The binder covers a surface of β-strands and loops, with a helix at one edge, on a DUF995 domain-containing protein from Rhodobacterales.

The target sequence is: MKLISAVSLFLLSTLPGMASEPLGQKGFHELTKGRTFTFSLNGEFYGAETYLSGNRVIWQRQSGECLPGHWYAQGKHICFIYENQPDPVCWEVYAEENGLRVVSTSGTATELEELSRDAAPLACHQEYLGS

The binder, an antibody Fv, starts as: VH: EVKLVESGGGLVQPGGSLRLSCATSGFTFSKYDMAWVRQPPGKALEWLAFIFLPKYGETTDYSASVKGRFTISRDNSQSILYLQMNTLRAEDSATYYCARTNLFSGSAEYWGQGTLVTVSA VL: QVLMTQTPLSLPVSLGDQASISCRSSQSVSFYSSYRGLEWYLQKPGQSPKLLIYKISDRFSGVPDRFSGSGSGTDFTLKISRVEAEDLGVYYCFQNLYDPLTFGGGTKLEIK

Co-folded model of the target and the binder:
């Protein structure tokens, strides 16, 4: 007399350390609008970005210089175009428990990490001297 | 010459719906962001919604007063901007304007003549 | 939200006078560089609004040079050096940096 094996349903547990999908247009917009984010590269301040109405942004470089721009979503990328810079800069943006992690889509995979999302309004250096 | 013409306004009961249209001419519609602004009779202007040009994904945003009830959209082949208004309330009674906005400054550079929406209780 | 307070509510003038309209924001709406988010619109009687000034002080195309905008931080002024009949109507200041985008309550420029 042979025993019939019971078929067990295996519930797949979530694997530790699985990355979430990158943010799309709606998720990125809701997270960033009205805020100023600061980012680091390898633990050092890299830059700051203020998110304004109409997907407009102001990017502050490490030098303190500010660049007006705007963002848009393209596939799984969040892309930025700035005044006087004709080429977009695109990132995969991951919302993690500790903040945003952003990965460049060009060349070497530059990775930035969020330092804060509620920084004070930018203090920008004036680049133009009046004539 | 840049021209914007709104239509589709009228009298509607609370809870009803209307779709506004903004026919455009005199510029390449698909190269510009667009917005809707309203003005209740005798009151100040109120910004409602915008939509990006298709190159930048036609991203939309809404004022809190209309989010979830109104939908901005665009038909780039016909050069028409739309505002779908659902669950209308008495406080939505206003003249509705469409506007062409500047990509970087956000300024409403050109306006239509408006279409009147009246929501009577 | 950013509150925009205009004074005066009504400004009676004679043609040829200088006019000055004030707008105060509840928080700063100016940055250095290109993002100076204060604008002025004119709505003439029975017409739609029209852009006059953007970036605090830049005149839009076709706007006469008798219109000038100034200010910084939270305090802004529109001046009309010599009021003409075509300048009559309601003037709105507007901030376009922070959601929700907000207009002032308006200043009616009218004949004495």

Binder residues are marked HC (heavy chain) or LC (light chain) and numbered sequentially along each chain; unmarked residues are the target's. The structures are modeled, so read every effect on binding as a prediction rather than a measurement.

Is the variant with HC Phe52→Leu and LC Ser34→Gly worse at binding than the starting design? No, it is predicted to be better. In CDR-H2, HC Leu52 rests against Gly54 and Asn55 as the ring did. In CDR-L1, LC Gly34 gives up Pro68, and elsewhere HC Lys67 loses its salt bridge to Glu30. These contacts don't explain the gain. Both changes enter the template, the best design so far, on which each new variant is built.

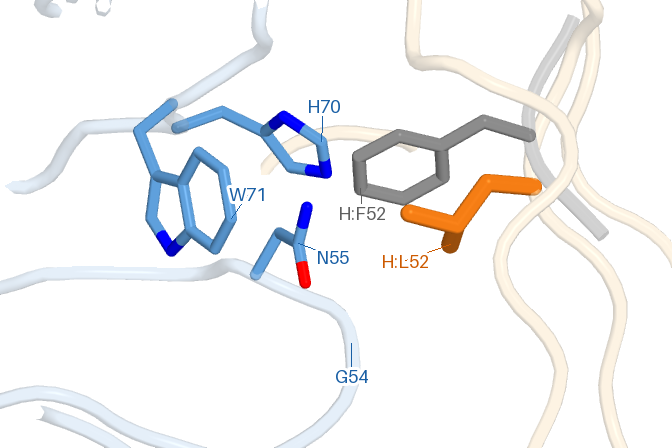
HC Phe52→Leu beside Gly54 and Asn55, with the old side chain gray, the new one orange and target residues blue. Throughout, dashed lines are the polar contacts of just the one model drawn; some don't hold up in repeat predictions, and the text doesn't count them.

Would LC Tyr32→Phe with LC Tyr35→Phe be preferred over the template? No, neither design is predicted to bind better, so the template stays. Without their hydroxyls, these CDR-L1 rings still reach the target: LC Phe32 keeps Cys124 but loses His125, while LC Phe35 adds Cys66 and Leu67 to Ile58 and Pro68. Ring packing seems sufficient in this template.

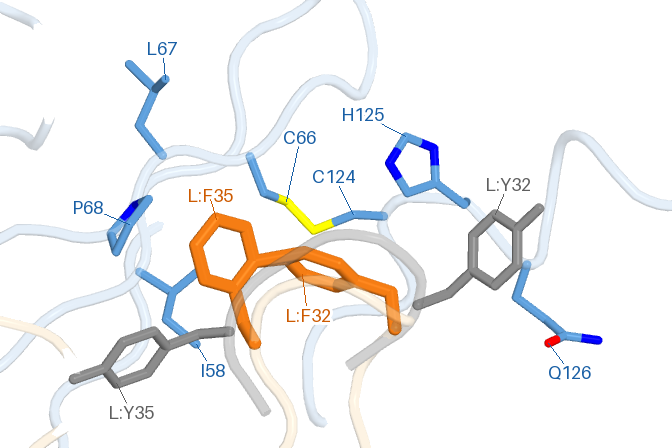
LC Tyr32→Phe and LC Tyr35→Phe with Ile58, Pro68 and Cys124.

Is it worth making HC Tyr56→His, HC Phe104→Asp and LC Leu97→Val? Not for binding; no shift is expected, and none is kept. HC His56 holds His70 and Tyr72 but loses Ile81. In CDR-H3, charged HC Asp104 abandons the ring's packing against Gly69, Ile81 and Glu83. In CDR-L3, LC Val97 loses Leu52 but retains the backbone hydrogen bond with Ser53. Meanwhile LC Tyr32 gains Ile58, so the lost packing may be dispensable or offset.

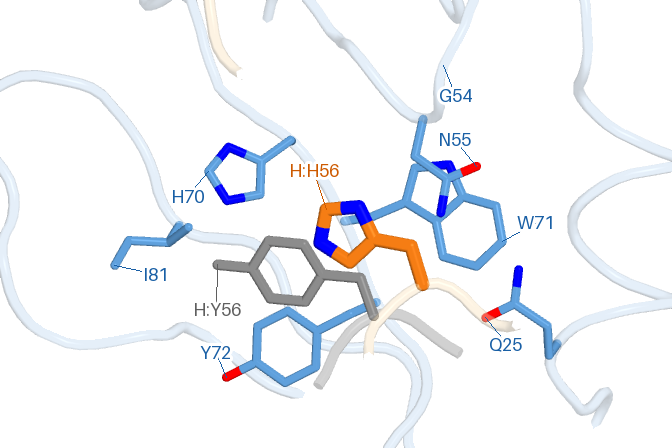
HC Tyr56→His with His70, Tyr72 and Ile81.

Does HC Asp33→Gly with HC Thr59→Val rate as positive, negative or null for affinity? Null, by prediction, and the template stands. HC Asp33, in CDR-H1, only grazes His70, so glycine gives up little. HC Val59 replaces a hydrogen bond to Gln25 and contact with His29 with packing against Gln25 and Asn55, perhaps an even trade.

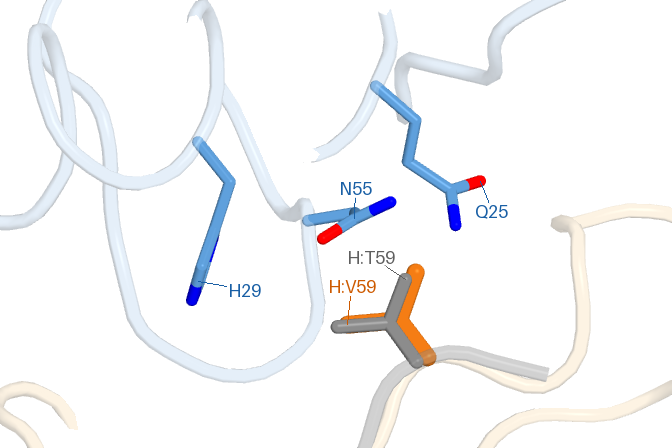
HC Thr59→Val with Gln25, His29 and Asn55.

Is HC Leu103→Phe with LC Phe31→Tyr an upgrade? No, it is a predicted sideways move, and is set aside. HC Phe103 stays against His70, adds a hydrogen bond to it from its own backbone, and reaches Ile81. The more polar LC Tyr31 leaves hydrophobic Ile58 and Leu122 for Pro121. Gains and losses may cancel.

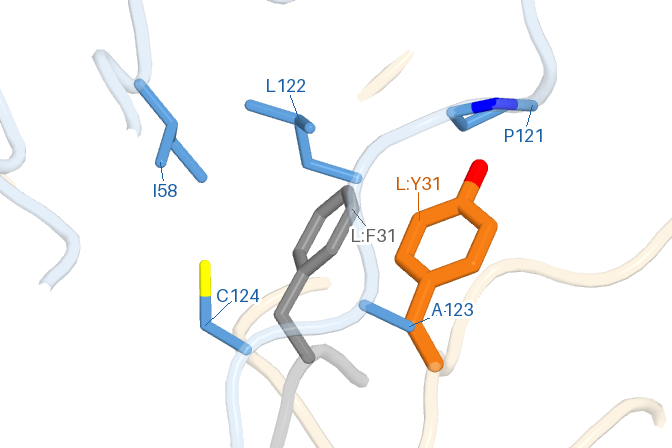
LC Phe31→Tyr with Ile58, Pro121 and Leu122.

Is the variant with LC Phe31→Trp, LC Asp99→Thr and LC Leu101→Gly worse at binding than the template? Yes, it is predicted to be far worse. In the template, LC Phe31 lies against Ile58 and Leu122, LC Asp99 hydrogen-bonds to Ser53, and LC Leu101 brushes that serine. The variant cannot be placed reliably on the target, leaving no contacts to compare. Tryptophan may crowd its site, or glycine may loosen CDR-L3.

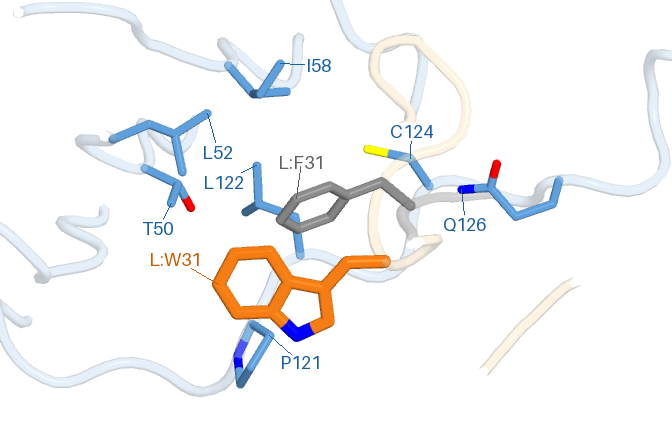
LC Phe31→Trp with Leu52, Ile58 and Leu122.

Would HC Gly106→Ser with LC Ser33→Ala be preferred for engaging the target? No, modeled binding is comparable, and the template stays. HC Ser106 hydrogen-bonds to Arg56, which glycine hardly reaches, while LC Ala33 lacks the hydroxyl that bonds to the Gln126 backbone. The new polar contact may balance the lost one.

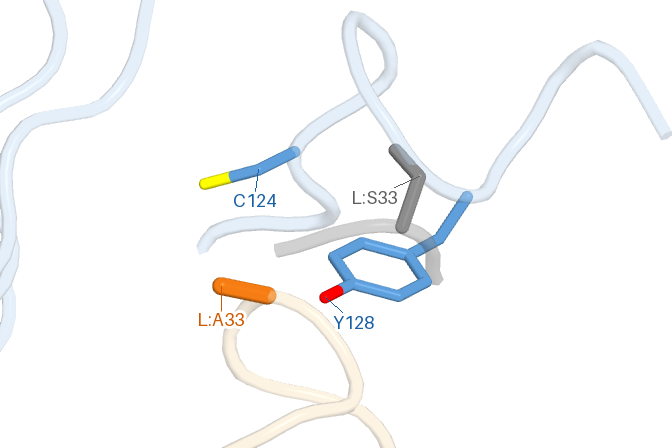
LC Ser33→Ala with Cys124 and Tyr128, the old binder overlaid on the new pose.

Are LC Phe31→Leu and LC Leu97→Met worth making? Not for binding, which is expected to hold level, so neither is kept. LC Leu31 retains Leu122 but loses Ile58. LC Met97 only skims the target, giving up firm packing against Leu52 and the backbone bond with Ser53. The contacts don't show why these losses are tolerated.

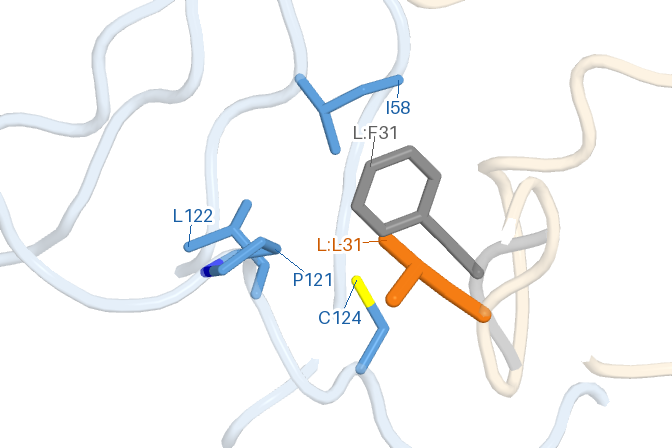
LC Phe31→Leu with Ile58 and Leu122.

Is HC Phe50→Tyr with HC Gly106→Leu positive, negative or null for affinity? Strongly positive, by prediction, and this variant becomes the template. HC Tyr50 keeps its ring against Gly54 and adds a hydrogen bond to that residue's backbone, which phenylalanine's side chain cannot make. HC Leu106 packs against Ser53, where glycine had only grazed Arg56.

Nearby, HC Tyr56 and HC Thr59 gain hydrogen bonds to Asn55, and HC Asp61 to His29, while CDR-H3 loses packing against Gly69, His70 and Ile81. The pair appears to tighten the hold on the turn from Ser53 to Asn55, though neither change can take sole credit.

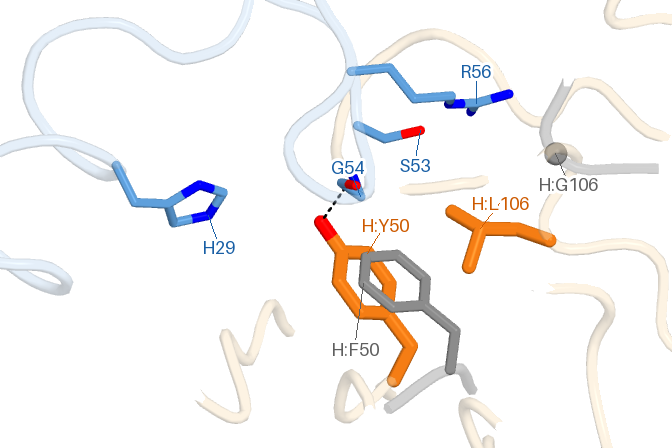
HC Phe50→Tyr and HC Gly106→Leu with Ser53, Gly54 and Arg56.

Do LC Tyr35→Asn, LC Leu97→Val and LC Asp99→Ser amount to an upgrade? No, a large downgrade is predicted. In this template, LC Tyr35 lies against Leu52, Arg56, Ile58 and Pro68 and hydrogen-bonds to the backbones of Val57 and Gly69. The shorter asparagine keeps only Leu52 and Ile58. LC Val97 preserves leucine's contacts, while LC Ser99 slips away from Ser53. Losing the tyrosine is the likeliest cause, although it is not tested alone.

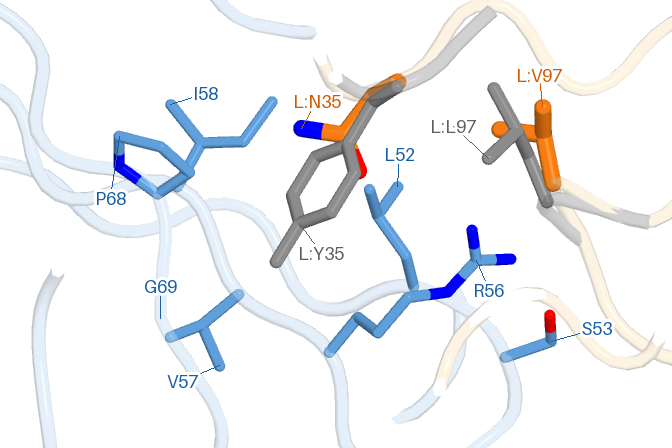
LC Tyr35→Asn and LC Leu97→Val with Leu52, Ser53, Ile58 and Pro68.

Is the variant with HC Gly57→Ser, LC Phe31→Ile and LC Asn96→Thr worse at binding than the template? No, it is predicted to be better, and all three changes carry forward. HC Ser57 settles against Gln25, which glycine scarcely meets, and hydrogen-bonds to the Ala73 backbone. LC Ile31 keeps Ile58, adds Leu52 and bonds backbone to backbone with Cys124, suggesting that a branched side chain suits this hydrophobic patch. LC Thr96 keeps its backbone bond to Arg56 but not to Ser53. LC Tyr32 also gains Ile58 and Pro68. Each change's share is unknown.

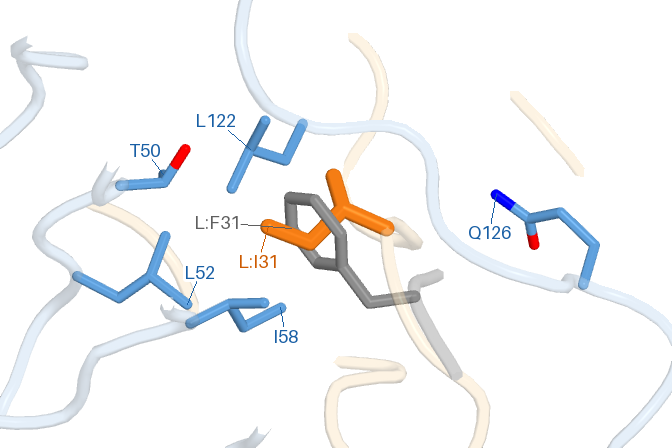
LC Phe31→Ile with Leu52, Ile58 and Leu122.

Would a variant with LC Tyr32→Lys, LC Ser33→Ile and LC Thr96→Gly be preferred? No, the template is predicted to bind far better. LC Lys32 gives up the ring's seat on Ile58, Pro68 and Cys124, and LC Ile33 moves into part of it. The backbone bond from LC Gly96 switches from Arg56 to Ser53. The binder shifts, LC Ile31 loses its bond with Cys124, and LC Arg36 approaches Arg56. Lost aromatic packing and repulsion between these arginines may both contribute.

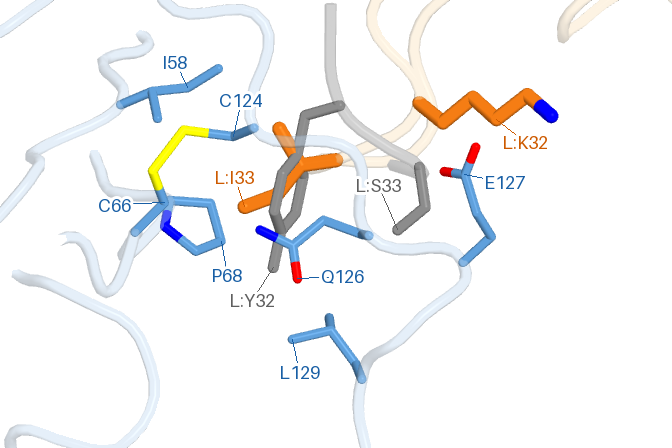
LC Tyr32→Lys and LC Ser33→Ile with Ile58, Pro68 and Cys124.

Is HC Asp33→Ala with HC Tyr50→Phe worth it? Probably not; binding is predicted to fall. HC position 33 has no stable target contact either way. HC Phe50 loses both the hydrogen bond and the packing at Gly54 and meets His70 as the binder shifts, while HC Leu52 leaves Gly54 and Asn55. Since an earlier variant tolerates losing HC Asp33, the missing hydroxyl is the likelier cause.

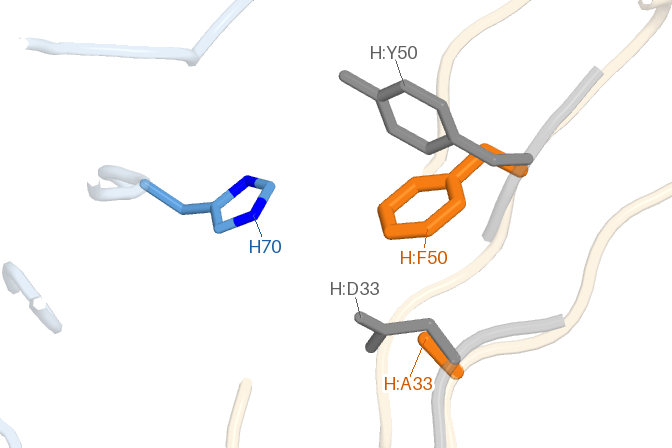
HC Asp33→Ala and HC Tyr50→Phe with His70, the old binder overlaid on the new pose.

How does HC Asn102→Tyr with LC Tyr32→Phe rate for affinity? Strongly negative, by prediction. LC Phe32 keeps the tyrosine's packing and adds Cys66, and HC position 102 has no lasting target contact before or after. Yet HC Tyr56 loses Asn55, and HC Asp61 loses His29 and Lys33. Contacts at the changed positions don't explain the drop; the bulkier HC Tyr102 may disturb the heavy chain's fit indirectly.

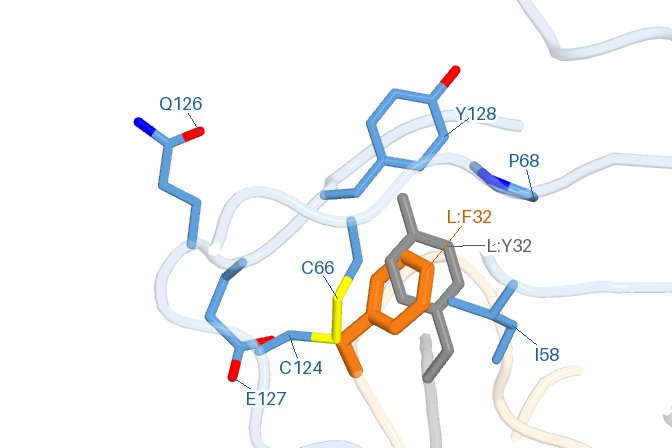
LC Tyr32→Phe with Ile58, Cys66, Pro68 and Cys124.

Are HC Ser105→Met, HC Leu106→Val and LC Ser30→Ile together an upgrade? No, they are a steep predicted downgrade. HC Met105, like serine, only brushes Arg56. The shorter HC Val106 leaves Ser53 and Gly54 for Arg56, and LC Ile30 loses the backbone bond to Gln126. HC Tyr56 also loses Asn55, and LC Tyr35 loses Arg56 and Val57. The hold around the turn seems to loosen, though no single change can be blamed.

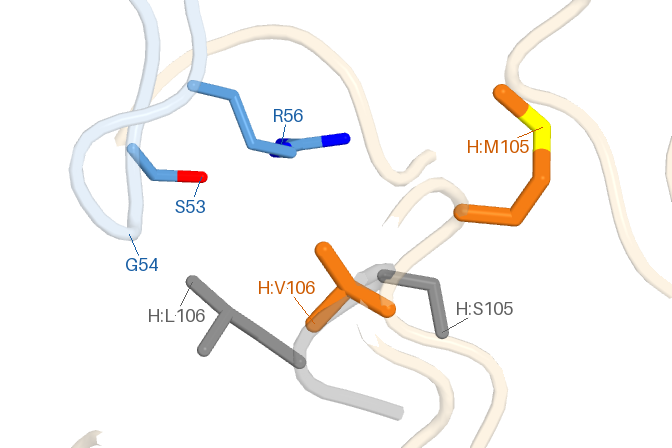
HC Ser105→Met and HC Leu106→Val with Ser53, Gly54 and Arg56.

The best design overall carries HC Phe50→Tyr, HC Phe52→Leu, HC Gly57→Ser, HC Gly106→Leu, LC Phe31→Ile, LC Ser34→Gly and LC Asn96→Thr. Its interface is modeled with confidence, and it is predicted to bind far better than the start.

Its sequence is: VH: EVKLVESGGGLVQPGGSLRLSCATSGFTFSKYDMAWVRQPPGKALEWLAYILLPKYSETTDYSASVKGRFTISRDNSQSILYLQMNTLRAEDSATYYCARTNLFSLSAEYWGQGTLVTVSA VL: QVLMTQTPLSLPVSLGDQASISCRSSQSVSIYSGYRGLEWYLQKPGQSPKLLIYKISDRFSGVPDRFSGSGSGTDFTLKISRVEAEDLGVYYCFQTLYDPLTFGGGTKLEIK

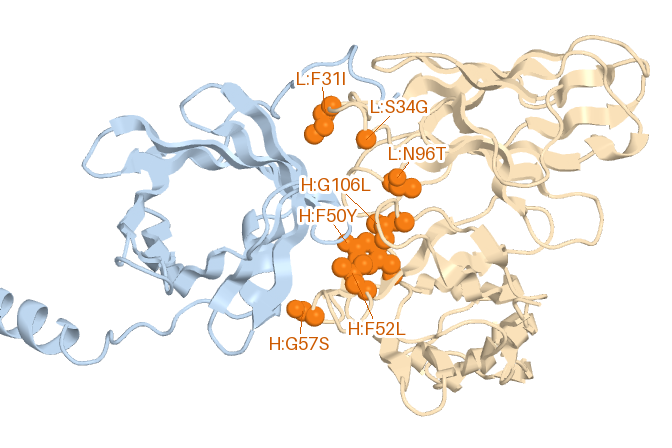
The final complex, with the target pale blue, the binder pale orange and side chains that differ from the start as orange spheres.

What does this target want? The predictions favor a close fit around the turn from Ser53 to Asn55: tyrosine at HC 50 to bond with the exposed Gly54 backbone, and leucines at HC 52 and HC 106 to pack alongside. Small polar side chains at HC 57, HC 59 and HC 61 extend the contact toward the helix. On the hydrophobic patch of Leu52, Ile58 and Pro68, they favor isoleucine at LC 31, an aromatic ring at LC 32, and a tyrosine at LC 35 that both packs and reaches the target's backbone.

Because the changes come in groups, the warnings are inferences. The predictions argue against removing the HC Tyr50 hydroxyl, shortening HC Leu106 or LC Tyr35, putting a positive charge at LC 32, or placing tryptophan at LC 31 or a large ring at HC 102.